The antibody Fv covered a patch on the DUF982 domain-containing protein from Aquibium made up of two strands, the proline-valine turn between them, one face of a helix and the loop that followed it. All structures and outcomes were computed, the outcomes from interface scores, and none was measured in an experiment.

Target: MAKEFEQAVVIDGPVGQVEVATARQAYDVLSDPAWPDRGPAHEEAVETALKVLDGHRSTVDAYDTFLRAAKEAGNLVE

Starting Fv: VH: EVQLVQSGAEVKKPGESLKISCKGSGYNLYYLVIGWVRQMPGKGLEWMGIILIYNSDKRYSPSFQGQVTISADKSISTAYLQWSSLKASDTAMYYCARSYVLSPAFDFWGQGTLVTVSS VL: DIQMTQSPSSLSASVGDRVTITCRASQSIGNSLNWYQQKPGKAPKLLIYAASKLQSGVPSRFSGSGSGTDFTLTISSLQPEDFATYYCQQFSNKIWTFGQGTKVEVK

Co-folded model of the target and the binder:
């Protein structure tokens, strides 16, 4: 149900580093009004996370799109 | 449509312990950040500390470090503020307030818990 | 450790007045400043975040400006419901700090 990514994605924020390990968690942080840059990668990551939660896409897809959204936003911790 | 509901008012004697709670409800609760804010009678707002619910990572104001304990139970989206030994000077209104991990503004506040400490 | 100083501590104003409240940080905080309103017996309410962004549901007569060390909350035309105490609040990586407050009273 809340299947984990094979590895967590870590993002940086004003209250500290945040681990994101599931499609639900990805959706929750992407939906924060303060997400830094809501460009095309953000839009795709939101849609993909929702489709994973509906059972229509894989957790690998949510991981990949979320990673790109964090890179777009400049908050990815590598 | 987030709500923060705090535990009820408390009347205590010096030296007693106390644990008050702040329960969040609504959506997007996993990455909830709860801040505790003291307001002494007739005084301004004082930030006491914050806690990230999902991992219990916490930060204290230097003025409150060692004076209170902030904790959380992520399974019920609840933060706690506790004293091991109350003093009369702890008489105040205590608010909890919500932020998210990316949103460092307190955009929603609980109703407050009045704590009265007197002999 | 960043100190926040609000000015004035209190002011008297009439309905319709333009009200200006300032907040000064002891060192640069970029735009990491919020403004809150508190009425007696009530919890505070967020008005402005990120120095100048209006919170949803807050009337447009409220505006915030400034960056770095000097910040201003402006009420363009004071309404009866705006008599309250106003607080600025900064945040940094680990420490959040409120200003001491500015009480806006009826003249």
């Amino acid at each position: 149900m809340a299947k984990e990514f094979e590895q967590a994605v870590v993002i940086d924020g004003p209250v500290g580093q945040v681990e994101v390990a599931t499609a639900r968690q990805a959706y929750d942080v992407l939906s924060d009004p303060a997400w830094p840059d809501r460009g095309p990668a953000h839009e795709e990551a939101v849609e993909t996370a929702l489709k994973v939660l509906d059972g229509h896409r894989s957790t690998v897809d949510a991981y990949d799109t979320f990673l790109r959204a964090a890179k777009e936003a400049g908050n990815l911790v590598e | 449509e987030v709500q923060l509901v705090q535990s009820g008012a408390e009347v205590k004697k010096p030296g007693e312990s106390l644990k008050i709670s702040c329960k969040g409800s609504g959506y997007n609760l996993y990455y909830l950040v709860i801040g505790w804010v003291r307001q002494m009678p007739g005084k301004g707002l004082e930030w006491m500390g914050i806690i990230l619910i999902y991992n219990s990572d916490k930060r204290y104001s230097p003025s409150f470090q060692g004076q209170v304990t902030i904790s959380a139970d992520k399974s019920i989206s609840t933060a706690y503020l506790q004293w091991s030994s109350l003093k009369a000077s702890d008489t105040a209104m205590y608010y909890c307030a919500r932020s998210y991990v990316l949103s460092p503004a307190f955009d929603f506040w609980g109703q407050g818990t009045l704590v009265t400490v007197s002999s | 450790d960043i100190q926040m100083t609000q000015s004035p501590s209190s002011l008297s104003a009439s309905v319709g007045d333009r009200v200006t409240i300032t907040c000064r940080a002891s060192q640069s905080i970029g735009n990491s400043l919020n403004w809150y309103q508190q009425k007696p017996g009530k919890a505070p309410k967020l008005l402005i975040y990120a120095a100048s962004k209006l919170q949803s549901g807050v009337p447009s007569r409220f505006s915030g400006s400034g960056s770095g060390t000097d910040f201003t909350l402006t009420i363009s035309s004071l309404q009866p419901e705006d008599f309250a105490t106003y607080y600025c609040q900064q945040f940094s990586n680990k420490i959040w700090t409120f200003g001491q407050g500015t009480k806006v009273e009826v003249k």

Binder residues are marked HC (heavy chain) or LC (light chain), and unmarked residues belong to the target. Numbering is sequential along each chain and follows no antibody scheme.

At the start, HC Tyr30 and HC Tyr31 of CDR-H1 lay against the helix around Gln25, while CDR-H2 gathered around Val15 and Val18. CDR-H3 stretched from Pro14 in the turn to Asp32, Ala34 and Trp35 in the loop. Each mutant was compared with its parent, the best design up to that point.

## Mutant 1: HC Y54F + LC S92G

HC Y54F + LC S92G was predicted to destabilize the complex. In CDR-H2, HC Tyr54 had rested on Val18 and hydrogen-bonded to the Glu19 backbone. Phenylalanine, which lacks the hydroxyl, kept Val18 and reached Gln25 but lost the bond. HC Tyr31 also lost its own bond to Glu19 and its packing on Val18 and Gln25. LC position 92, in CDR-L3, made no lasting contact in either form, so the missing hydroxyl seemed the likelier cause.

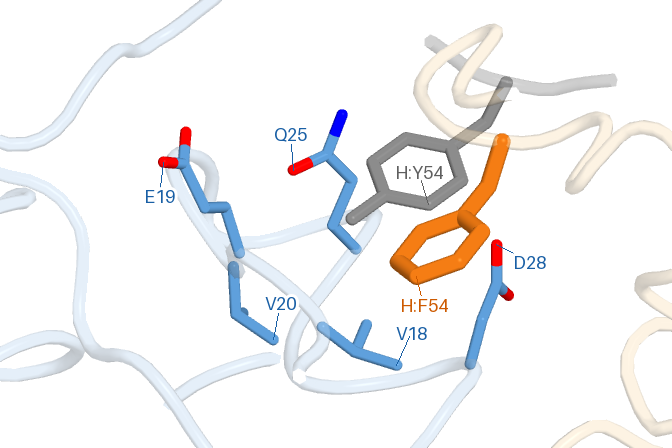
HC Y54F near Val18, Glu19 and Gln25, with the parent laid onto the new pose, the old side chain gray, the new one orange and target residues blue. Throughout, dashed lines are the polar contacts of just the one model drawn; a bond that most other predictions lack is treated as absent in the text.

## Mutant 2: HC N28G + HC L102Y

By the model, HC N28G + HC L102Y was less likely to bind. HC Leu102 of CDR-H3 had sat against Asp32, Ala34 and Trp35. Tyrosine kept these, extended to Ile11, Gly13 and Asn75, and bonded to Asp32 through its backbone. In CDR-H1, glycine gave up a faint contact with Asp28. The wider interface did not explain the decline; a partly buried hydroxyl or a more flexible CDR-H1 may have been costly.

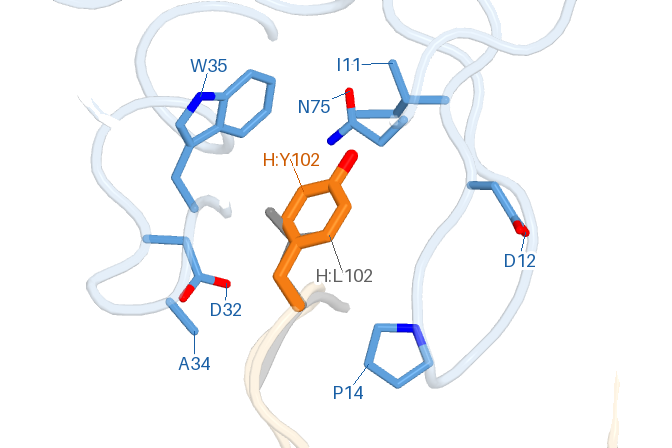
HC L102Y with Ile11, Asp32, Ala34, Trp35 and Asn75.

## Mutant 3: HC R59F + HC L102N

The pair HC R59F + HC L102N was inferior by the score. HC Arg59 of CDR-H2 had hydrogen-bonded to the Val15 backbone, whereas phenylalanine found no stable partner, and HC Leu52 also came off Val15. HC Asn102 kept Ala34 and made a backbone bond to Asp32, but no longer packed against Asp32 or Trp35. A polar amide probably suited this largely nonpolar site poorly, though either change could have been responsible.

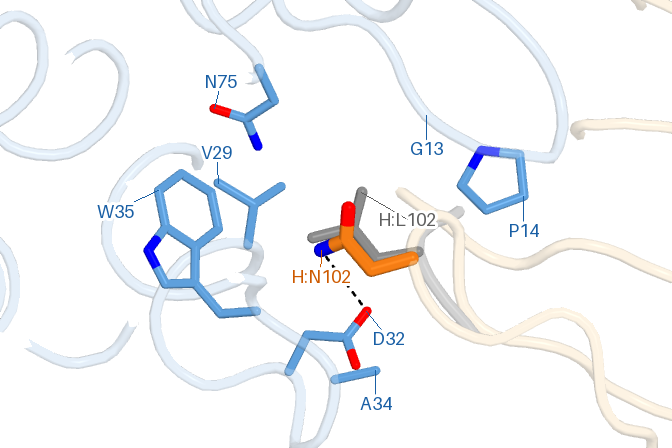
HC L102N beside Asp32, Ala34 and Trp35.

## Mutant 4: HC P104F

HC P104F made the Fv far less likely to bind, by the model. The CDR-H3 proline had lain against Pro14. The mutant could not be placed reliably on the target, so its contacts were unknown. Phenylalanine may have been too bulky, or the loop may have needed proline's restricted backbone to hold its shape.

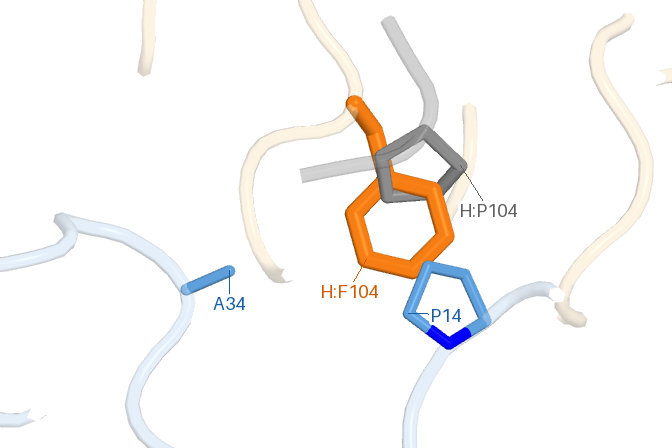
HC P104F with Pro14 and Ala34.

## Mutant 5: LC F91R

LC F91R was about level with the parent by the score and was not kept. In CDR-L3, the phenylalanine had only grazed Pro14. Arginine packed against it, as did LC Trp96, and HC Tyr31 gained a hydrogen bond to Gln25. However, HC Pro104 lost Pro14, so gains and losses may have cancelled.

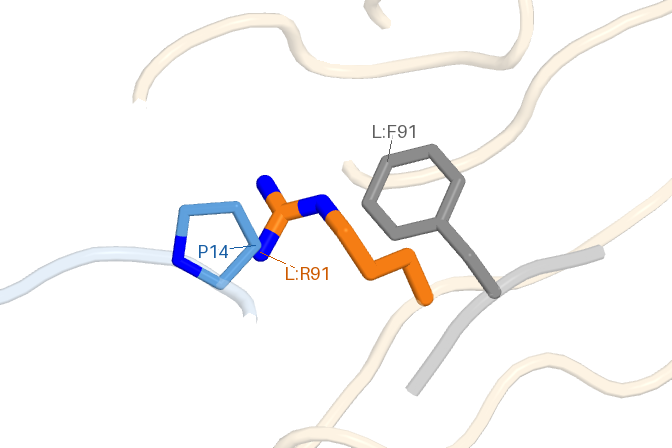
LC F91R next to Pro14.

## Mutant 6: HC Y30K

The model predicted that HC Y30K would destabilize the complex. The tyrosine had both packed against Gln25 and hydrogen-bonded to it. Lysine instead lay against Asp28 and bonded to it through the backbone, without forming a salt bridge. Its neighbour HC Tyr31 lost Val18, Gln25 and the Glu19 bond, suggesting that the ring had helped position CDR-H1.

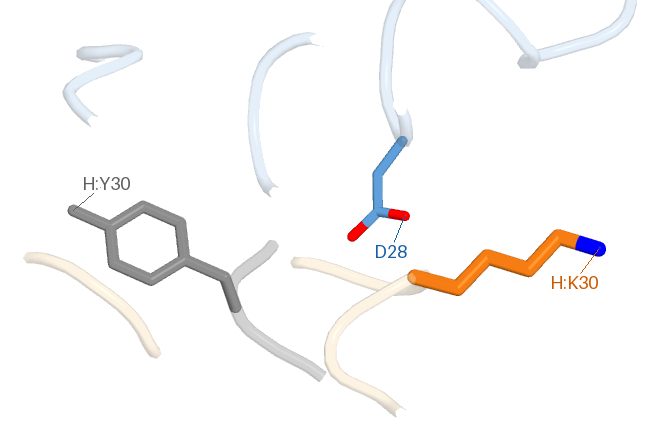
HC Y30K near Asp28, with the parent laid onto the new pose.

## Mutant 7: HC L52G

With HC L52G, the design was inferior by the score. The CDR-H2 leucine had made a hydrophobic contact with Val15, which glycine had no side chain to replace. HC Tyr54 also let go of Val18 and the Glu19 backbone, so the leucine probably supported the surrounding loop as well.

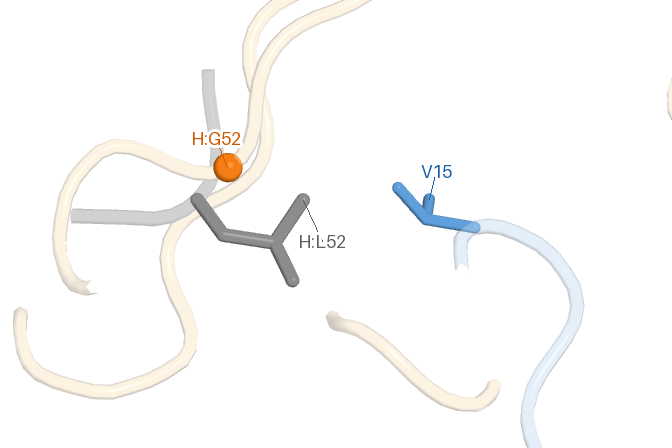
HC L52G beside Val15.

## Mutant 8: HC N28S

HC N28S left the predicted stability essentially unchanged. Serine, like asparagine, only brushed Asp28, as expected for an exchange of small polar residues at the rim. The starting Fv remained the parent.

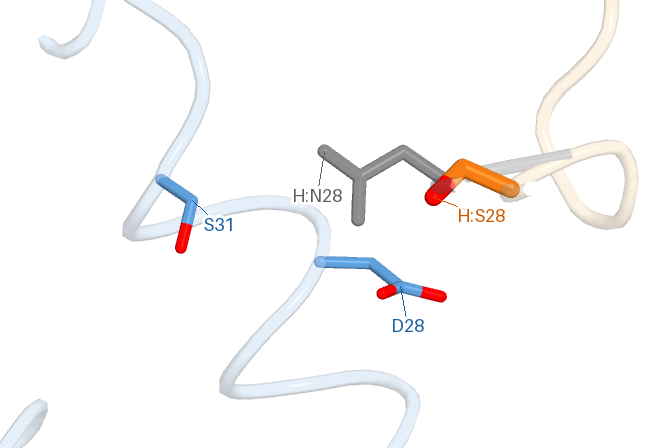
HC N28S with target Asp28 and Ser31.

## Mutant 9: HC D57S + HC V101I

HC D57S + HC V101I was far more likely to bind, by the model, and became the parent. In CDR-H3, HC Val101 had touched Val15 and Val18. The longer isoleucine kept Val18, left Val15 and made a backbone hydrogen bond to Asp32. In CDR-H2, HC Asp57 had no regular partner, and serine just reached Val15.

The light chain also engaged: LC Lys94 formed a salt bridge with Asp12 and bonded to the Gly13 backbone, and LC Trp96 met Pro14. HC Tyr31 lost its packing on Asp28, and HC Tyr54 on Val18. Added hydrophobic bulk and removal of a negative charge near an acidic surface could both have helped.

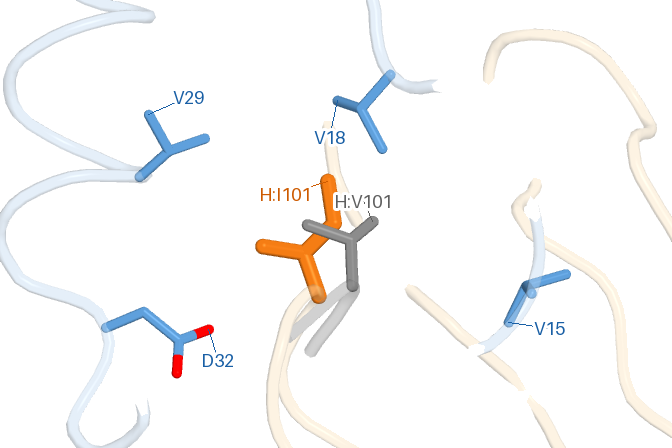
HC V101I among Val15, Val18, Val29 and Asp32.

## Mutant 10: HC R59K + HC L102F

Together, HC R59K + HC L102F were predicted to stabilize the complex, and both were carried forward. Phenylalanine retained leucine's packing on Asp32, Ala34 and Trp35 and added Ile11, Val29 and Pro36, though the backbone bond to Asp32 disappeared. Lysine stayed on Val15 without arginine's bonds to the Pro14 and Val15 backbones. HC Leu52 left Val15, and HC Ile101 left Val18.

Fuller occupation of the hydrophobic site plausibly outweighed these losses. The contrast with tyrosine in mutant 2 suggested a preference for a ring without a hydroxyl, although the parent and accompanying change differed.

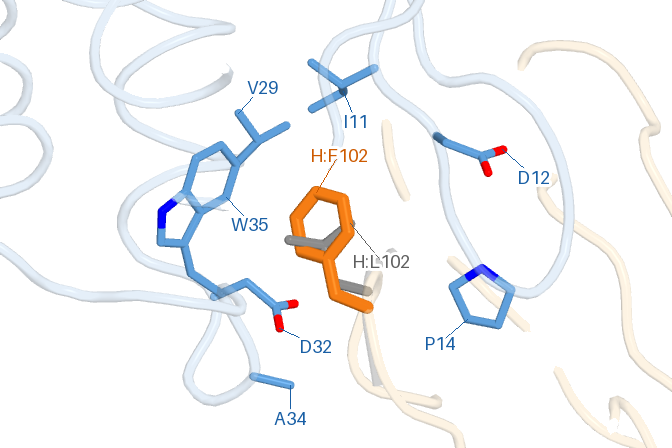
HC L102F with Ile11, Val29, Asp32, Ala34 and Trp35.

## Mutant 11: HC Y30T + HC I51V

By the score, HC Y30T + HC I51V was far inferior. Threonine traded the tyrosine's contact with Gln25 for packing and a hydrogen bond at Asp28, while valine lost the slight CDR-H2 contact of HC Ile51 with Val15. New contacts appeared elsewhere, but HC Tyr31 lost its bond to Gln25, HC Asn55 its bond to the Gln17 backbone, and HC Ile50 its hold on Val15. As in mutant 6, a move toward Asp28 accompanied a decline, though here the two changes could not be separated.

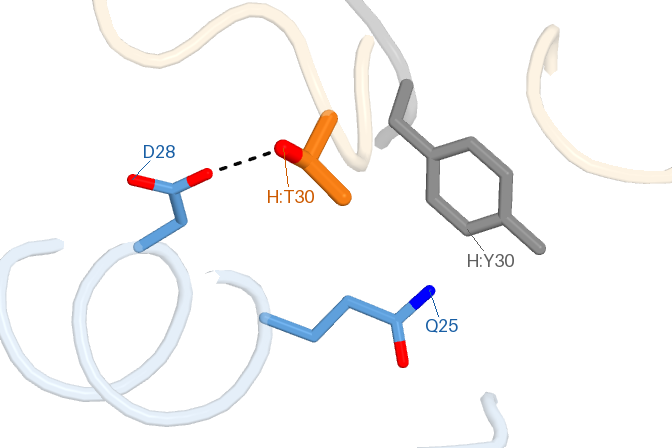
HC Y30T near Gln25 and Asp28.

## Mutant 12: HC I50V + HC Y54P

The model rated HC I50V + HC Y54P, both in CDR-H2, less likely to bind. Valine still reached Val15, as isoleucine had. Proline lost the tyrosine's bond to the Glu19 backbone and offered nothing in its place, and HC Ser57 slipped off Val15. The missing bond, shared with mutant 1, was a plausible cause, as was distortion of the loop by proline.

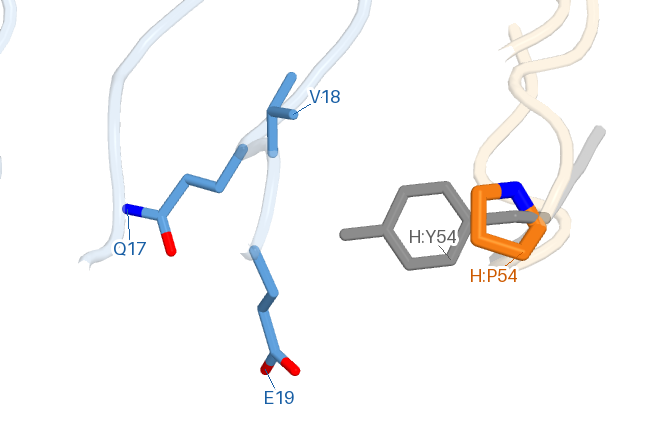
HC Y54P alongside Gln17, Val18 and Glu19.

## Mutant 13: HC Y31F

HC Y31F was predicted to destabilize the complex severely. The ring still lay against Val18, Gln25 and Val29, but the hydrogen bonds to Gln25 and the Glu19 backbone were gone. CDR-H2 also lost contacts with Gln17 and Val15. Because only a hydroxyl had been removed, this was good evidence that the group anchored the binder between strand and helix.

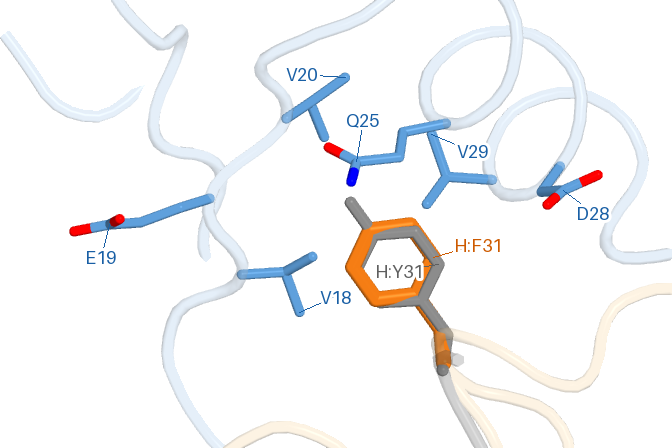
HC Y31F with Val18, Glu19, Gln25 and Val29.

## Mutant 14: HC Y54D + HC Y100N

HC Y54D + HC Y100N came out much inferior by the score. Aspartate lost the Glu19 backbone bond and brought a negative charge toward that acidic residue. In CDR-H3, HC Tyr100 had covered Pro33 and Ala34, and asparagine replaced this packing with a hydrogen bond to Asp32. CDR-H2 loosened from Val15 and Gln17 as the light chain moved onto Val15. Losing either tyrosine might have accounted for the result.

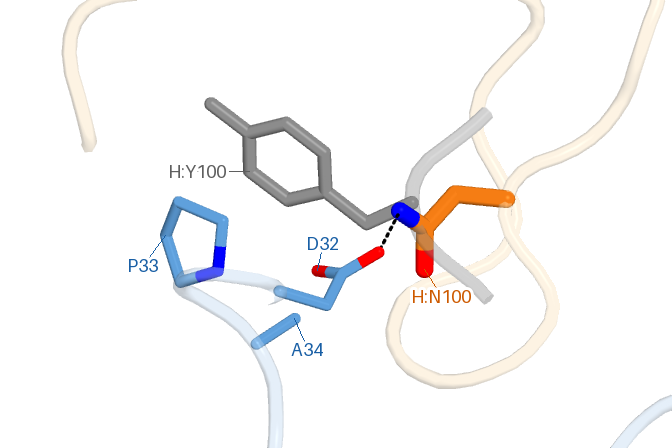
HC Y100N by Asp32, Pro33 and Ala34.

## Mutant 15: HC I101V

The reversion HC I101V was much less likely to bind, by the model. Valine kept the backbone bond to Asp32 but lost isoleucine's packing on Val29 and Asp32. HC Phe102 also lost Val29, HC Tyr100 lost Ala34, and HC Tyr31 lost its bond to Gln25. This isolated one change from mutant 9: in this parent, a single extra methylene mattered greatly, perhaps by seating the neighbouring rings.

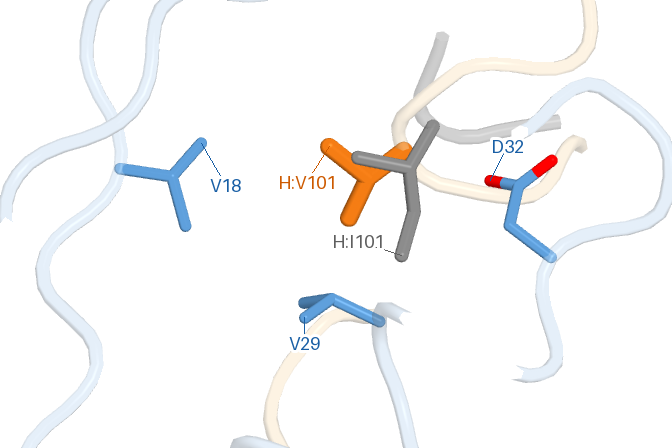
HC I101V with Val18, Val29 and Asp32.

## Mutant 16: HC Y30T + HC F102L

A large destabilization was predicted for HC Y30T + HC F102L. This time threonine stayed on Gln25. Leucine regained the backbone bond to Asp32 but fell short of Ile11, Val29 and Pro36, while HC Ser57 and HC Lys59 left Val15. The result fitted a need for the larger ring, but HC Y30T had also been present in mutant 11 and may have shared the blame.

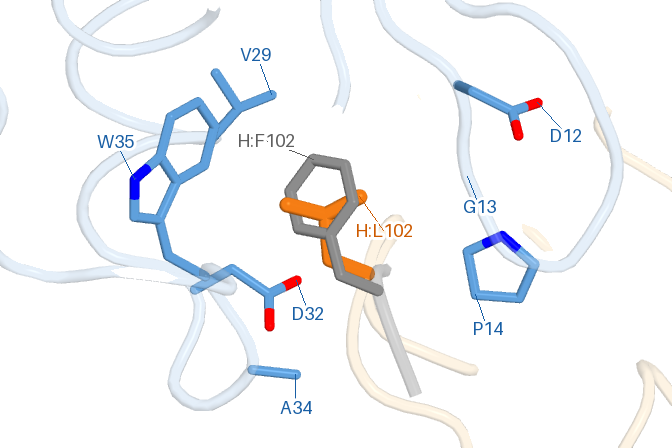
HC F102L near Val29, Asp32, Ala34 and Trp35.

## Mutant 17: LC W96L

LC W96L was superior by the score and was kept. The CDR-L3 tryptophan had only skimmed Pro14 in the parent, and leucine made no persistent target contact. The gains lay in the heavy chain: HC Tyr54 bonded to the Gln17 backbone, the HC Phe102 backbone bonded to Asp32, and HC Pro104 settled against Pro14. The smaller side chain may have given the heavy-chain loops room to fit more closely.

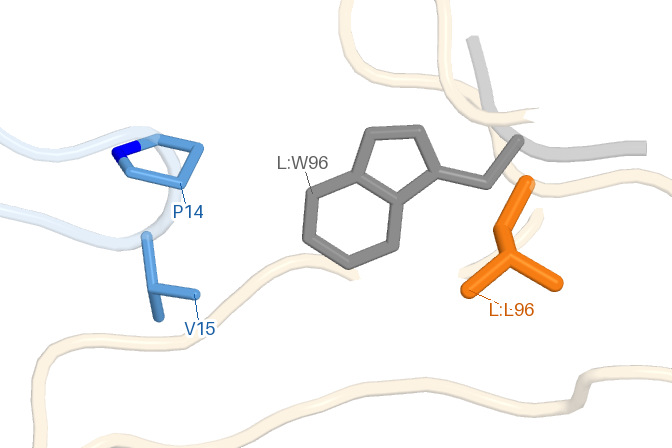
LC W96L with Pro14 and Val15.

## The final design

The best design was mutant 17, carrying HC D57S + HC R59K + HC V101I + HC L102F + LC W96L. By the model, it was far more likely to bind than the starting Fv, and its interface was predicted with confidence.

Final Fv: VH: EVQLVQSGAEVKKPGESLKISCKGSGYNLYYLVIGWVRQMPGKGLEWMGIILIYNSSKKYSPSFQGQVTISADKSISTAYLQWSSLKASDTAMYYCARSYIFSPAFDFWGQGTLVTVSS VL: DIQMTQSPSSLSASVGDRVTITCRASQSIGNSLNWYQQKPGKAPKLLIYAASKLQSGVPSRFSGSGSGTDFTLTISSLQPEDFATYYCQQFSNKILTFGQGTKVEVK

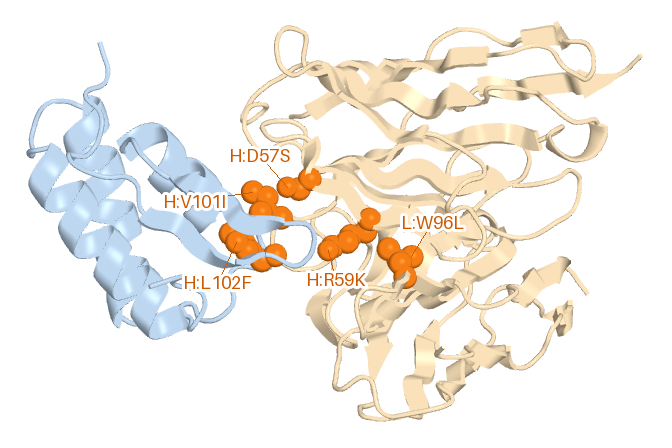
The whole final complex, with the target pale blue, the binder pale orange and side chains that differ from the start as orange spheres.

## What the target wanted

The predictions favored large hydrophobic side chains in CDR-H3: isoleucine at HC 101 against Val29 and, less cleanly isolated, phenylalanine at HC 102 among Ile11, Val29, Ala34, Trp35 and Pro36. Both backbones hydrogen-bonded to Asp32. On either side, HC Tyr100 covered Pro33 and Ala34, and HC Pro104 met Pro14.

Along the strand and helix, the model preferred tyrosines. The evidence was clearest at HC 31, where the hydroxyl was needed for bonds to Glu19 and Gln25, with HC Tyr54 bonding to the strand backbone and HC Tyr30 resting on Gln25. Around Val15, the favored set was HC Ile50, HC Leu52, HC Ser57 and HC Lys59, and at LC 96 leucine was preferred to tryptophan.

The predictions argued against removing the HC Tyr31 hydroxyl, shortening HC Ile101, or placing lysine at HC 30, glycine at HC 52 or phenylalanine at HC 104. Paired changes also cautioned against replacing HC Tyr54 or HC Tyr100 and against polar groups at HC 102. New hydrogen bonds to Asp28 or Asp32 did not rescue mutants that gave up packing.